# Nanobody designs against a Bacteroidota RNA-binding protein

The target is an RNA-binding protein from Bacteroidota.

Target sequence: MFSGNKEKKMSAAIKEWLNENNLDSKIEETRLMSEWENIVGSLINEHTVSKRIDKGVLYIKLDSASLRHELSYARDKLKNNLNKTVGKEVIINIVFT

Starting nanobody, numbered sequentially along the chain: EVQLVESGGGQVETGGSLRLSCQASGSVSSIVTMAWFRQRPGKEREFVATINLPIDLTTYGSSVKGRFTISRDNAKSTVYLQMNSLKPEDTAVYYCYAEWPGGESWGQGTQVTVSS

In silico complex, binder last:
Amino acid sequence: MFSGNKEKKMSAAIKEWLNENNLDSKIEETRLMSEWENIVGSLINEHTVSKRIDKGVLYIKLDSASLRHELSYARDKLKNNLNKTVGKEVIINIVFT
Amino acid sequence: EVQLVESGGGQVETGGSLRLSCQASGSVSSIVTMAWFRQRPGKEREFVATINLPIDLTTYGSSVKGRFTISRDNAKSTVYLQMNSLKPEDTAVYYCYAEWPGGESWGQGTQVTVSS
């Protein structure tokens, strides 16, 4: 749509506005949650009922008790992989419900 | 794209063991999940076992838990299914499955036959 240099200047201004209005944090949380399937794969994602982030905690609701149990042992690896996809520490913990 | 080749199928007596192999080739570094599915005679394809490569999480179907083990080698291009204490009900075509962002691939299948 826009040329390269003009698009880059508009992108920077938009990013600054989003950060000043705390919308940058919401966008990062949304990106992290959208990466869920890319990290856990479709087989685990199909058992994921809902995802939400509140105060740095990712809440994952699962419809399988055995999967909830198994994922709890991989909590730190999962957190680190998800944060890595966004390039910063968006979440500090994961709670499986 | 990823291509999958299964091997290790065959005929075995009840109580026996087999080890299936699935070798992946192509864009293997992008693979997120590898899994085994099976199709028993007259049934739909069903989940057997999976391994999530980023977090090394393995899960199993209830009918095979405790008897089957999915694993991978250090190169992460090959996964195995160790099948112990085989039963006639385990007779099926076993399919290797791989997925990555934007795609998935299936192997051609390998026949496992468990006789009485």

All structures and binding effects described here come from computation, not from experiment.

## 1. V32P and E99L

The binder's Val32, in CDR1, rests against target Asn38. Its Glu99, in CDR3, contacts target Gly41 and hydrogen-bonds to Ser42's side chain and backbone, despite lying near the like-charged Glu37.

The candidate ranks far lower than the starting design, which remains the reference. No reliable binding mode emerges. Leucine cannot make glutamate's side-chain hydrogen bonds, and proline may distort CDR1, so either edit could be responsible.

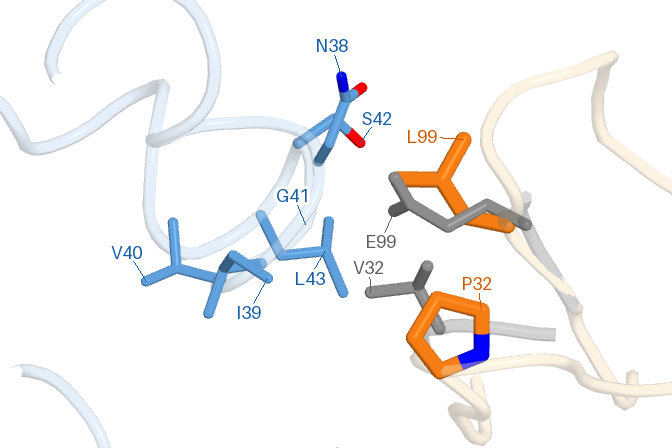
V32P and E99L overlaid on the reference pose near target Asn38 and Ser42, with old side chains gray, new ones orange and target residues blue. These views use one predicted model apiece and draw its polar contacts as dashes; the text counts only contacts that most of the models share.

## 2. L57F

Leu57, in the binder's CDR2, lies against the target's helical residues Glu70 and Leu71.

With phenylalanine, the design ranks lower. The ring keeps both contacts and adds target Ile44 and Leu67, so lost contact is not the explanation. A rigid ring may fit here less comfortably than leucine.

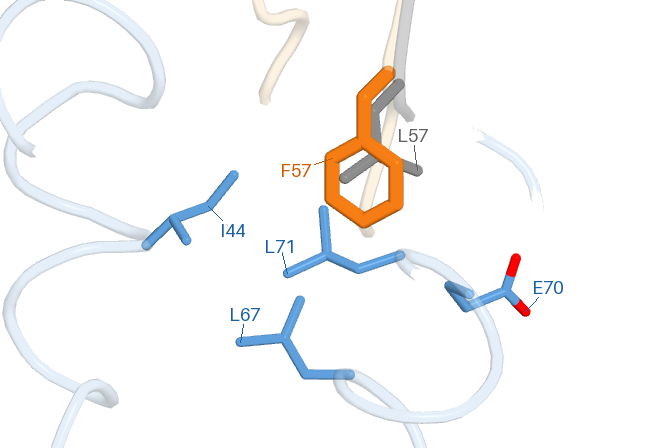
L57F among target Ile44, Leu67, Glu70 and Leu71.

## 3. N52V

The binder's Asn52, in CDR2, hydrogen-bonds to the backbone of target Ile39 and Val40 and also nestles against Val40.

This candidate ranks much lower, and its placement on the target is uncertain. Valine has no polar side-chain group, so it probably leaves those backbone atoms without a partner.

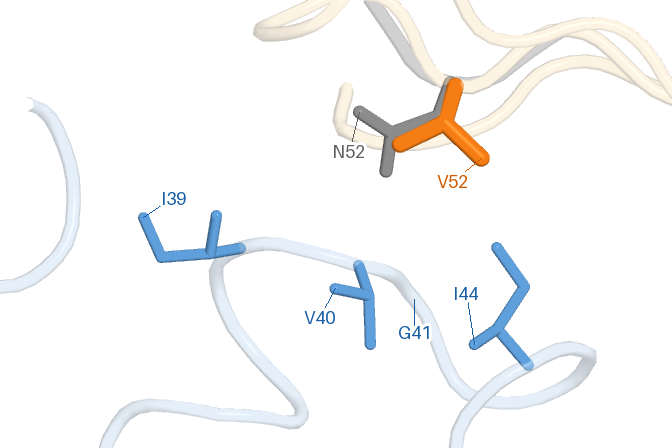
N52V beside target Ile39, Val40 and Gly41.

## 4. N52F

Phenylalanine replaces the same binder asparagine, the partner of the target's Ile39 and Val40 backbone.

The design falls far below the reference and has no dependable pose. A larger hydrophobic surface apparently cannot substitute for the amide's hydrogen bonds.

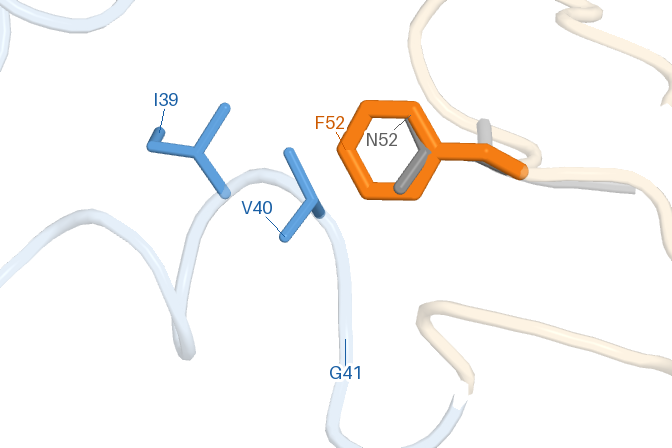
N52F next to target Ile39, Val40 and Gly41.

## 5. T33D

Thr33, in the binder's CDR1, only grazes target Val40, Gly41 and Leu43.

Aspartate ranks lower, with no clear docking position. The likely cost is placing a charge, which prefers water, against a largely nonpolar patch.

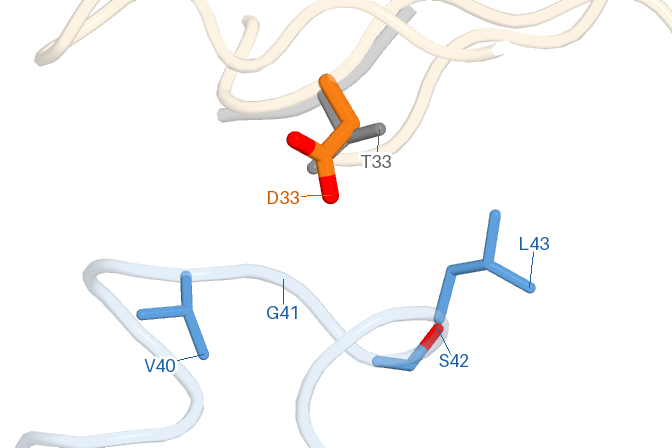
T33D near target Val40, Gly41 and Leu43.

## 6. P54K and Y97R

Both binder positions are peripheral: Pro54 in CDR2 brushes target Ile39 and Asn81, and Tyr97 in CDR3 brushes target Ser42.

The pair ranks higher, and both edits enter the new reference. Lys54 and Arg97 touch the same residues just as lightly, while binder Asn52 loses its packing against Val40 but keeps its hydrogen bonds. These contacts do not explain the gain. Added positive charge or a freer CDR2 backbone might help, but neither edit can be credited alone.

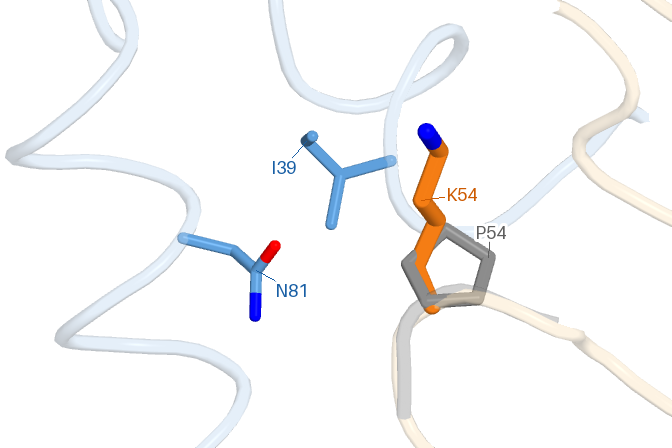
P54K beside target Ile39 and Asn81.

## 7. T50I and R97Y

The binder's Thr50, in CDR2, has marginal contact with target Leu43, as its Arg97 has with target Ser42.

The candidate ranks lower than the reference. Ile50, Tyr97 and framework Phe37 all gain contact with Leu43, but binder Pro101 loses target Asn38. Crowding around Leu43 may shift CDR3, or the loss of arginine may matter in itself.

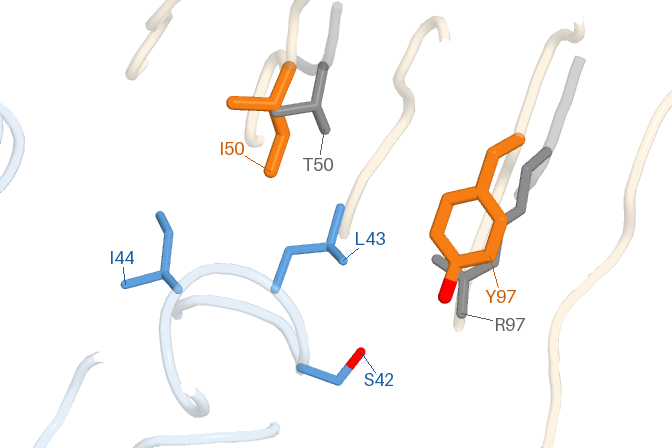
T50I and R97Y around target Ser42, Leu43 and Ile44.

## 8. L57F and E99D

In this reference, binder Leu57 contacts target Ile44, Glu70 and Leu71, while binder Glu99 hydrogen-bonds to target Ser42.

Together the edits rank lower. Phe57 adds Leu67, but Asp99, one carbon shorter than glutamate, loses the hydrogen bonds. A new salt bridge from binder Lys65 to target Glu70 and a hydrogen bond from binder Arg97 to Ser42 do not compensate. Since L57F also ranks lower alone, the cost of aspartate's shorter reach is uncertain.

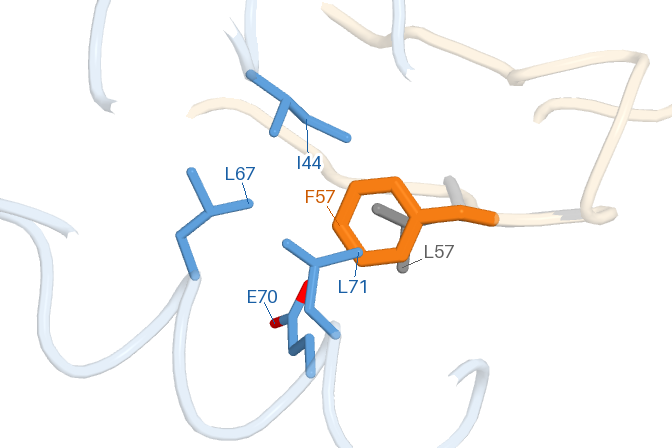
L57F with target Ile44, Leu67, Glu70 and Leu71.

## 9. V32T

Binder Val32, which leans on target Asn38, becomes the similarly shaped but polar threonine.

The candidate ranks about level with the reference, so valine stays. Thr32 hydrogen-bonds to the Asn38 backbone in place of the packing contact, apparently an even trade.

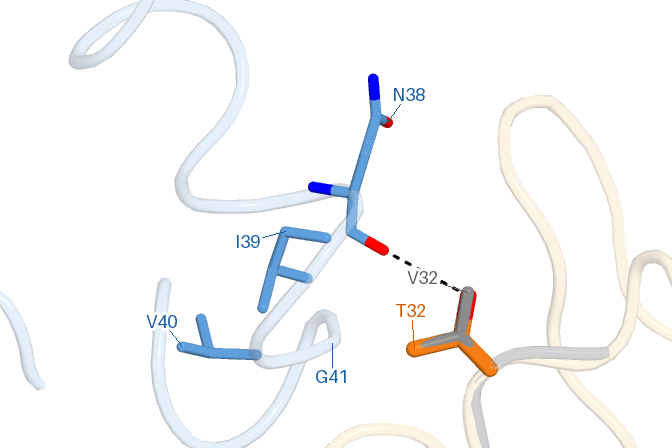
V32T beside target Asn38 and Ile39.

## 10. E99Y

Tyrosine replaces binder Glu99, which bonds to target Ser42 and sits near the negative charge of target Glu37.

A far lower ranking follows, without a trustworthy pose. This single edit suggests that glutamate's fit and hydrogen bonds outweigh any repulsion from Glu37. Tyrosine's hydroxyl, carried on a bulky ring, probably cannot reproduce their geometry.

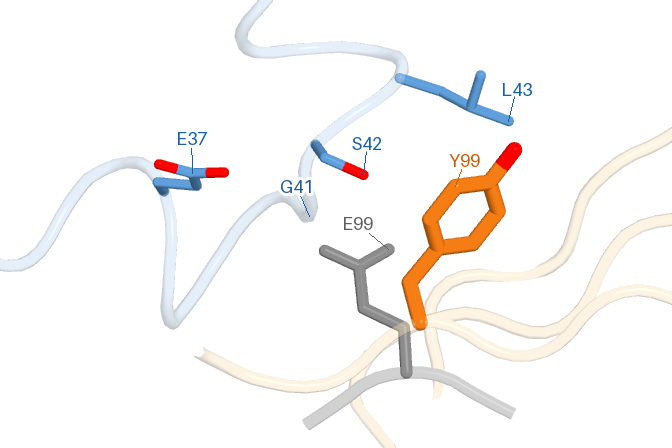
E99Y near target Glu37, Gly41 and Ser42.

## 11. K54S and E99L

Binder Lys54 lightly touches target Ile39 and Asn81, and binder Glu99 holds target Ser42.

The design ranks much lower and cannot be placed with confidence. Losing the Ser42 hydrogen bonds is the likelier cause, given the tyrosine result, though serine's contribution is unknown.

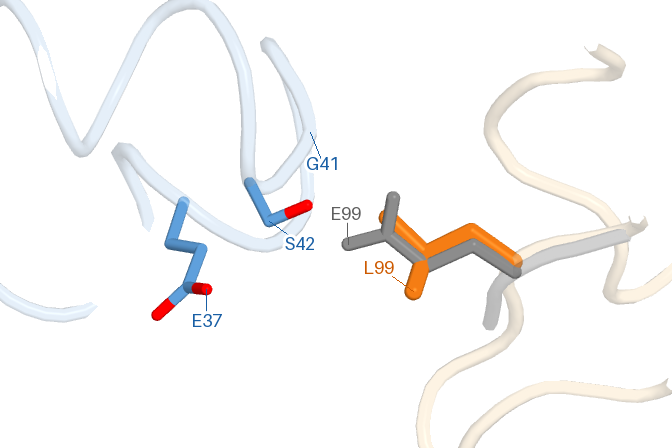
E99L overlaid on the reference pose by target Glu37, Gly41 and Ser42.

## 12. I55Q and R97L

Ile55, in the binder's CDR2, sits against Ala74, Lys77 and Leu78 along a target helix. Binder Arg97 skims target Ser42.

This combination ranks far lower, leaving the binding mode unresolved. Polar glutamine probably suits that nonpolar helix face poorly, but removing arginine's charge may also contribute.

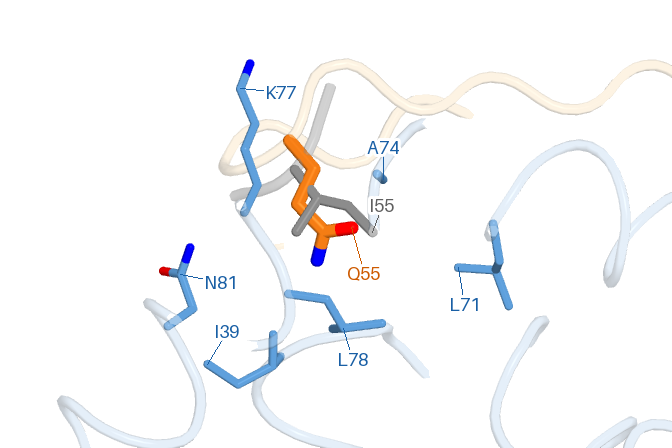
I55Q overlaid on the reference pose near target Ala74, Lys77 and Leu78.

## 13. D56T and E99V

Two binder acids change: Asp56 in CDR2, which forms a salt bridge with target Lys77, and Glu99, the partner of target Ser42.

The ranking drops far lower, and no convincing complex forms. Threonine cannot make the salt bridge, nor valine the side-chain hydrogen bonds. Because position 99 is sensitive on its own, this does not establish how much Asp56 matters.

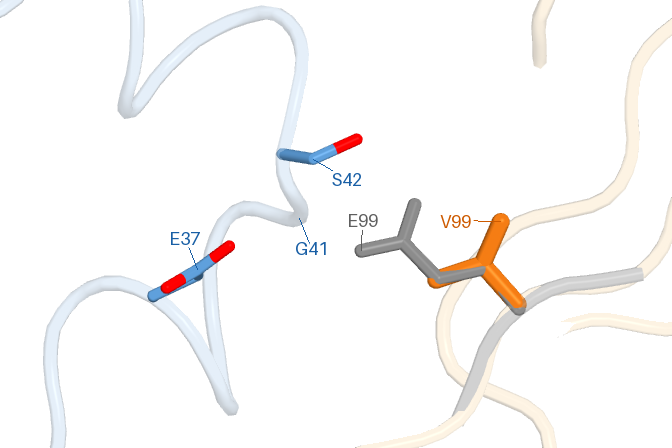
E99V overlaid on the reference pose beside target Glu37, Gly41 and Ser42.

## 14. T59N and E99L

Thr59, in the binder's CDR2, makes faint contact with target Leu43 and Leu67. Binder Glu99 supplies the hydrogen bonds to target Ser42.

The candidate lands far lower than the reference, with an uncertain pose. E99L has now given this result with three different companion edits, which points to glutamate's loss and says little about Asn59.

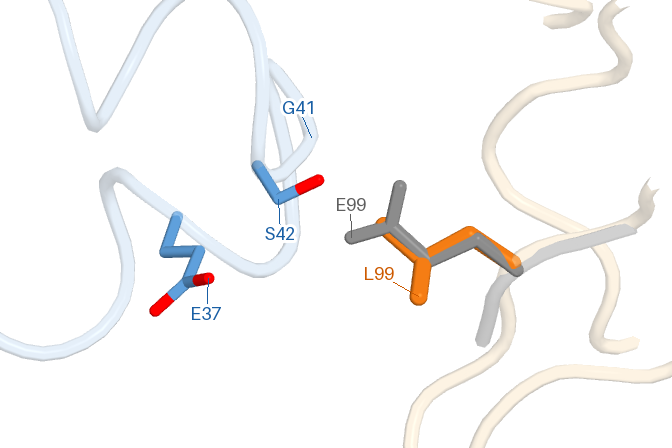
E99L overlaid on the reference pose, with target Glu37, Gly41 and Ser42.

## 15. N52W

Tryptophan replaces binder Asn52, which hydrogen-bonds to the backbone of target Ile39 and Val40.

It ranks much lower and yields no reliable placement. The indole can donate a hydrogen bond, but probably not from where the compact amide does.

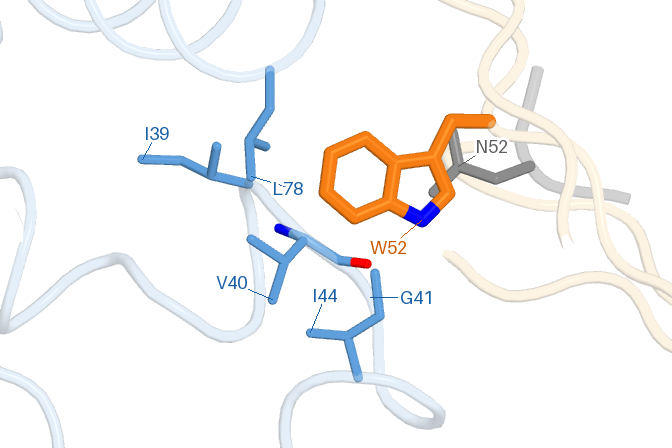
N52W near target Ile39, Val40, Ile44 and Leu78.

## 16. T50M

Binder Thr50, only just in reach of target Leu43, becomes methionine.

The candidate ranks higher and becomes the reference. Met50 packs against both Leu43 and Ile44 of the target. Its long, flexible side chain likely fills space that threonine leaves open. The branched isoleucine in candidate 7 reaches only Leu43, although the second edit there clouds the comparison.

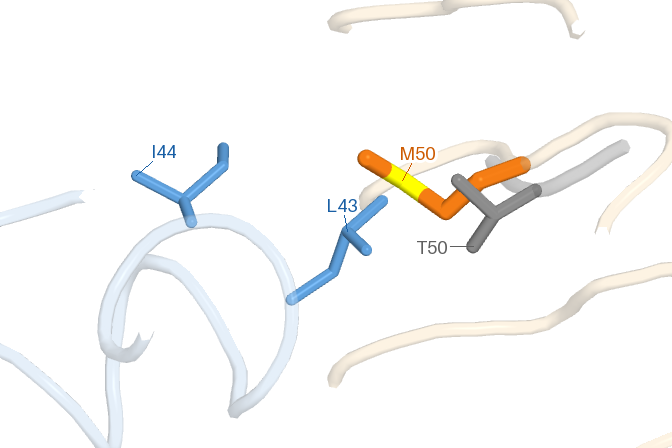
T50M against target Leu43 and Ile44.

## 17. N52L and K54P

Binder Asn52 bonds to the backbone of target Ile39 and Val40. In this reference, the backbone of binder Lys54 also hydrogen-bonds to target Asn81.

The pair ranks far lower and is not kept. Leu52 merely rests on Val40, and Pro54, which lacks a backbone NH, loses the Asn81 bond. Three more binder–target contacts disappear: Val32 with Asn38, Ile55 with Ala74, and the Asp56–Lys77 salt bridge. Binder Lys65 gains a salt bridge to Glu70, and Arg97 a hydrogen bond to Ser42. The binder seems to shift when its CDR2 hydrogen bonds go, though the two edits cannot be separated.

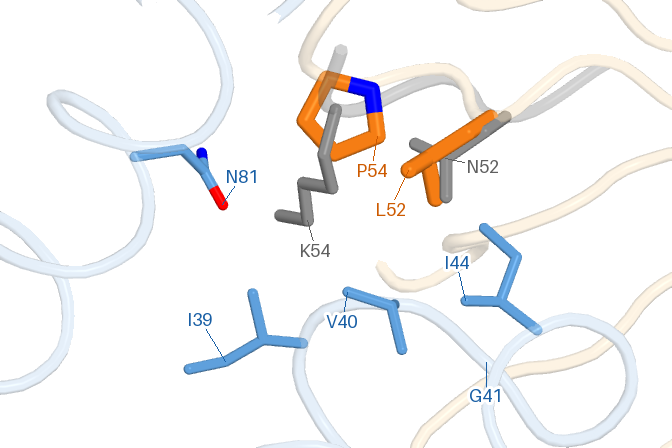
N52L and K54P near target Ile39, Val40 and Asn81.

## The resulting design

Candidate 16 is the best overall, carrying T50M, P54K and Y97R. It ranks far higher than the start, and its predicted interface is moderately confident.

Final sequence: EVQLVESGGGQVETGGSLRLSCQASGSVSSIVTMAWFRQRPGKEREFVAMINLKIDLTTYGSSVKGRFTISRDNAKSTVYLQMNSLKPEDTAVYYCRAEWPGGESWGQGTQVTVSS

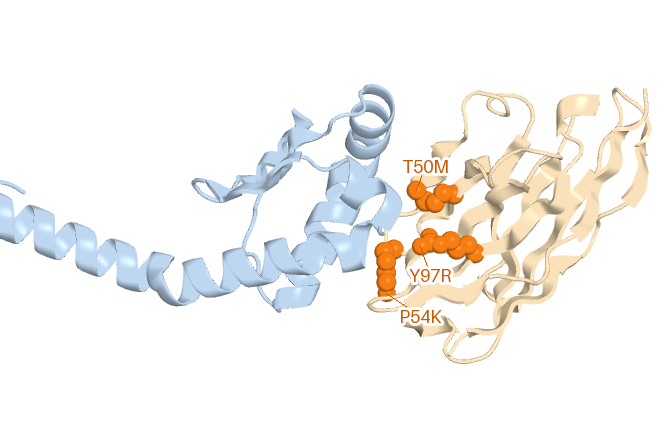
The whole final complex, with the target pale blue, the binder pale orange and the side chains that differ from the start as orange spheres.

## What this target wants

The predictions favor two polar anchors on the binder: Asn52 for the target's Ile39–Val40 backbone, and Glu99 for target Ser42. Every candidate that replaces either ranks lower, usually by a wide margin.

Around them, the models favor nonpolar side chains of suitable shape. Flexible Met50 covers target Leu43 and Ile44, with framework Phe47 also on Leu43. Leu57 meets target Ile44, Glu70 and Leu71, while Ile55 meets Ala74, Lys77 and Leu78. Asp56 pairs with target Lys77, though neither it nor Ile55 is tested alone. Binder Val32 and Pro101 flank target Asn38, and threonine serves about as well at 32. Lys54 and Arg97 are favored as a pair.

For predicted binding, avoid hydrophobic or aromatic replacements at binder positions 52 and 99, aspartate at 33, and phenylalanine at 57, where added contact still ranks lower.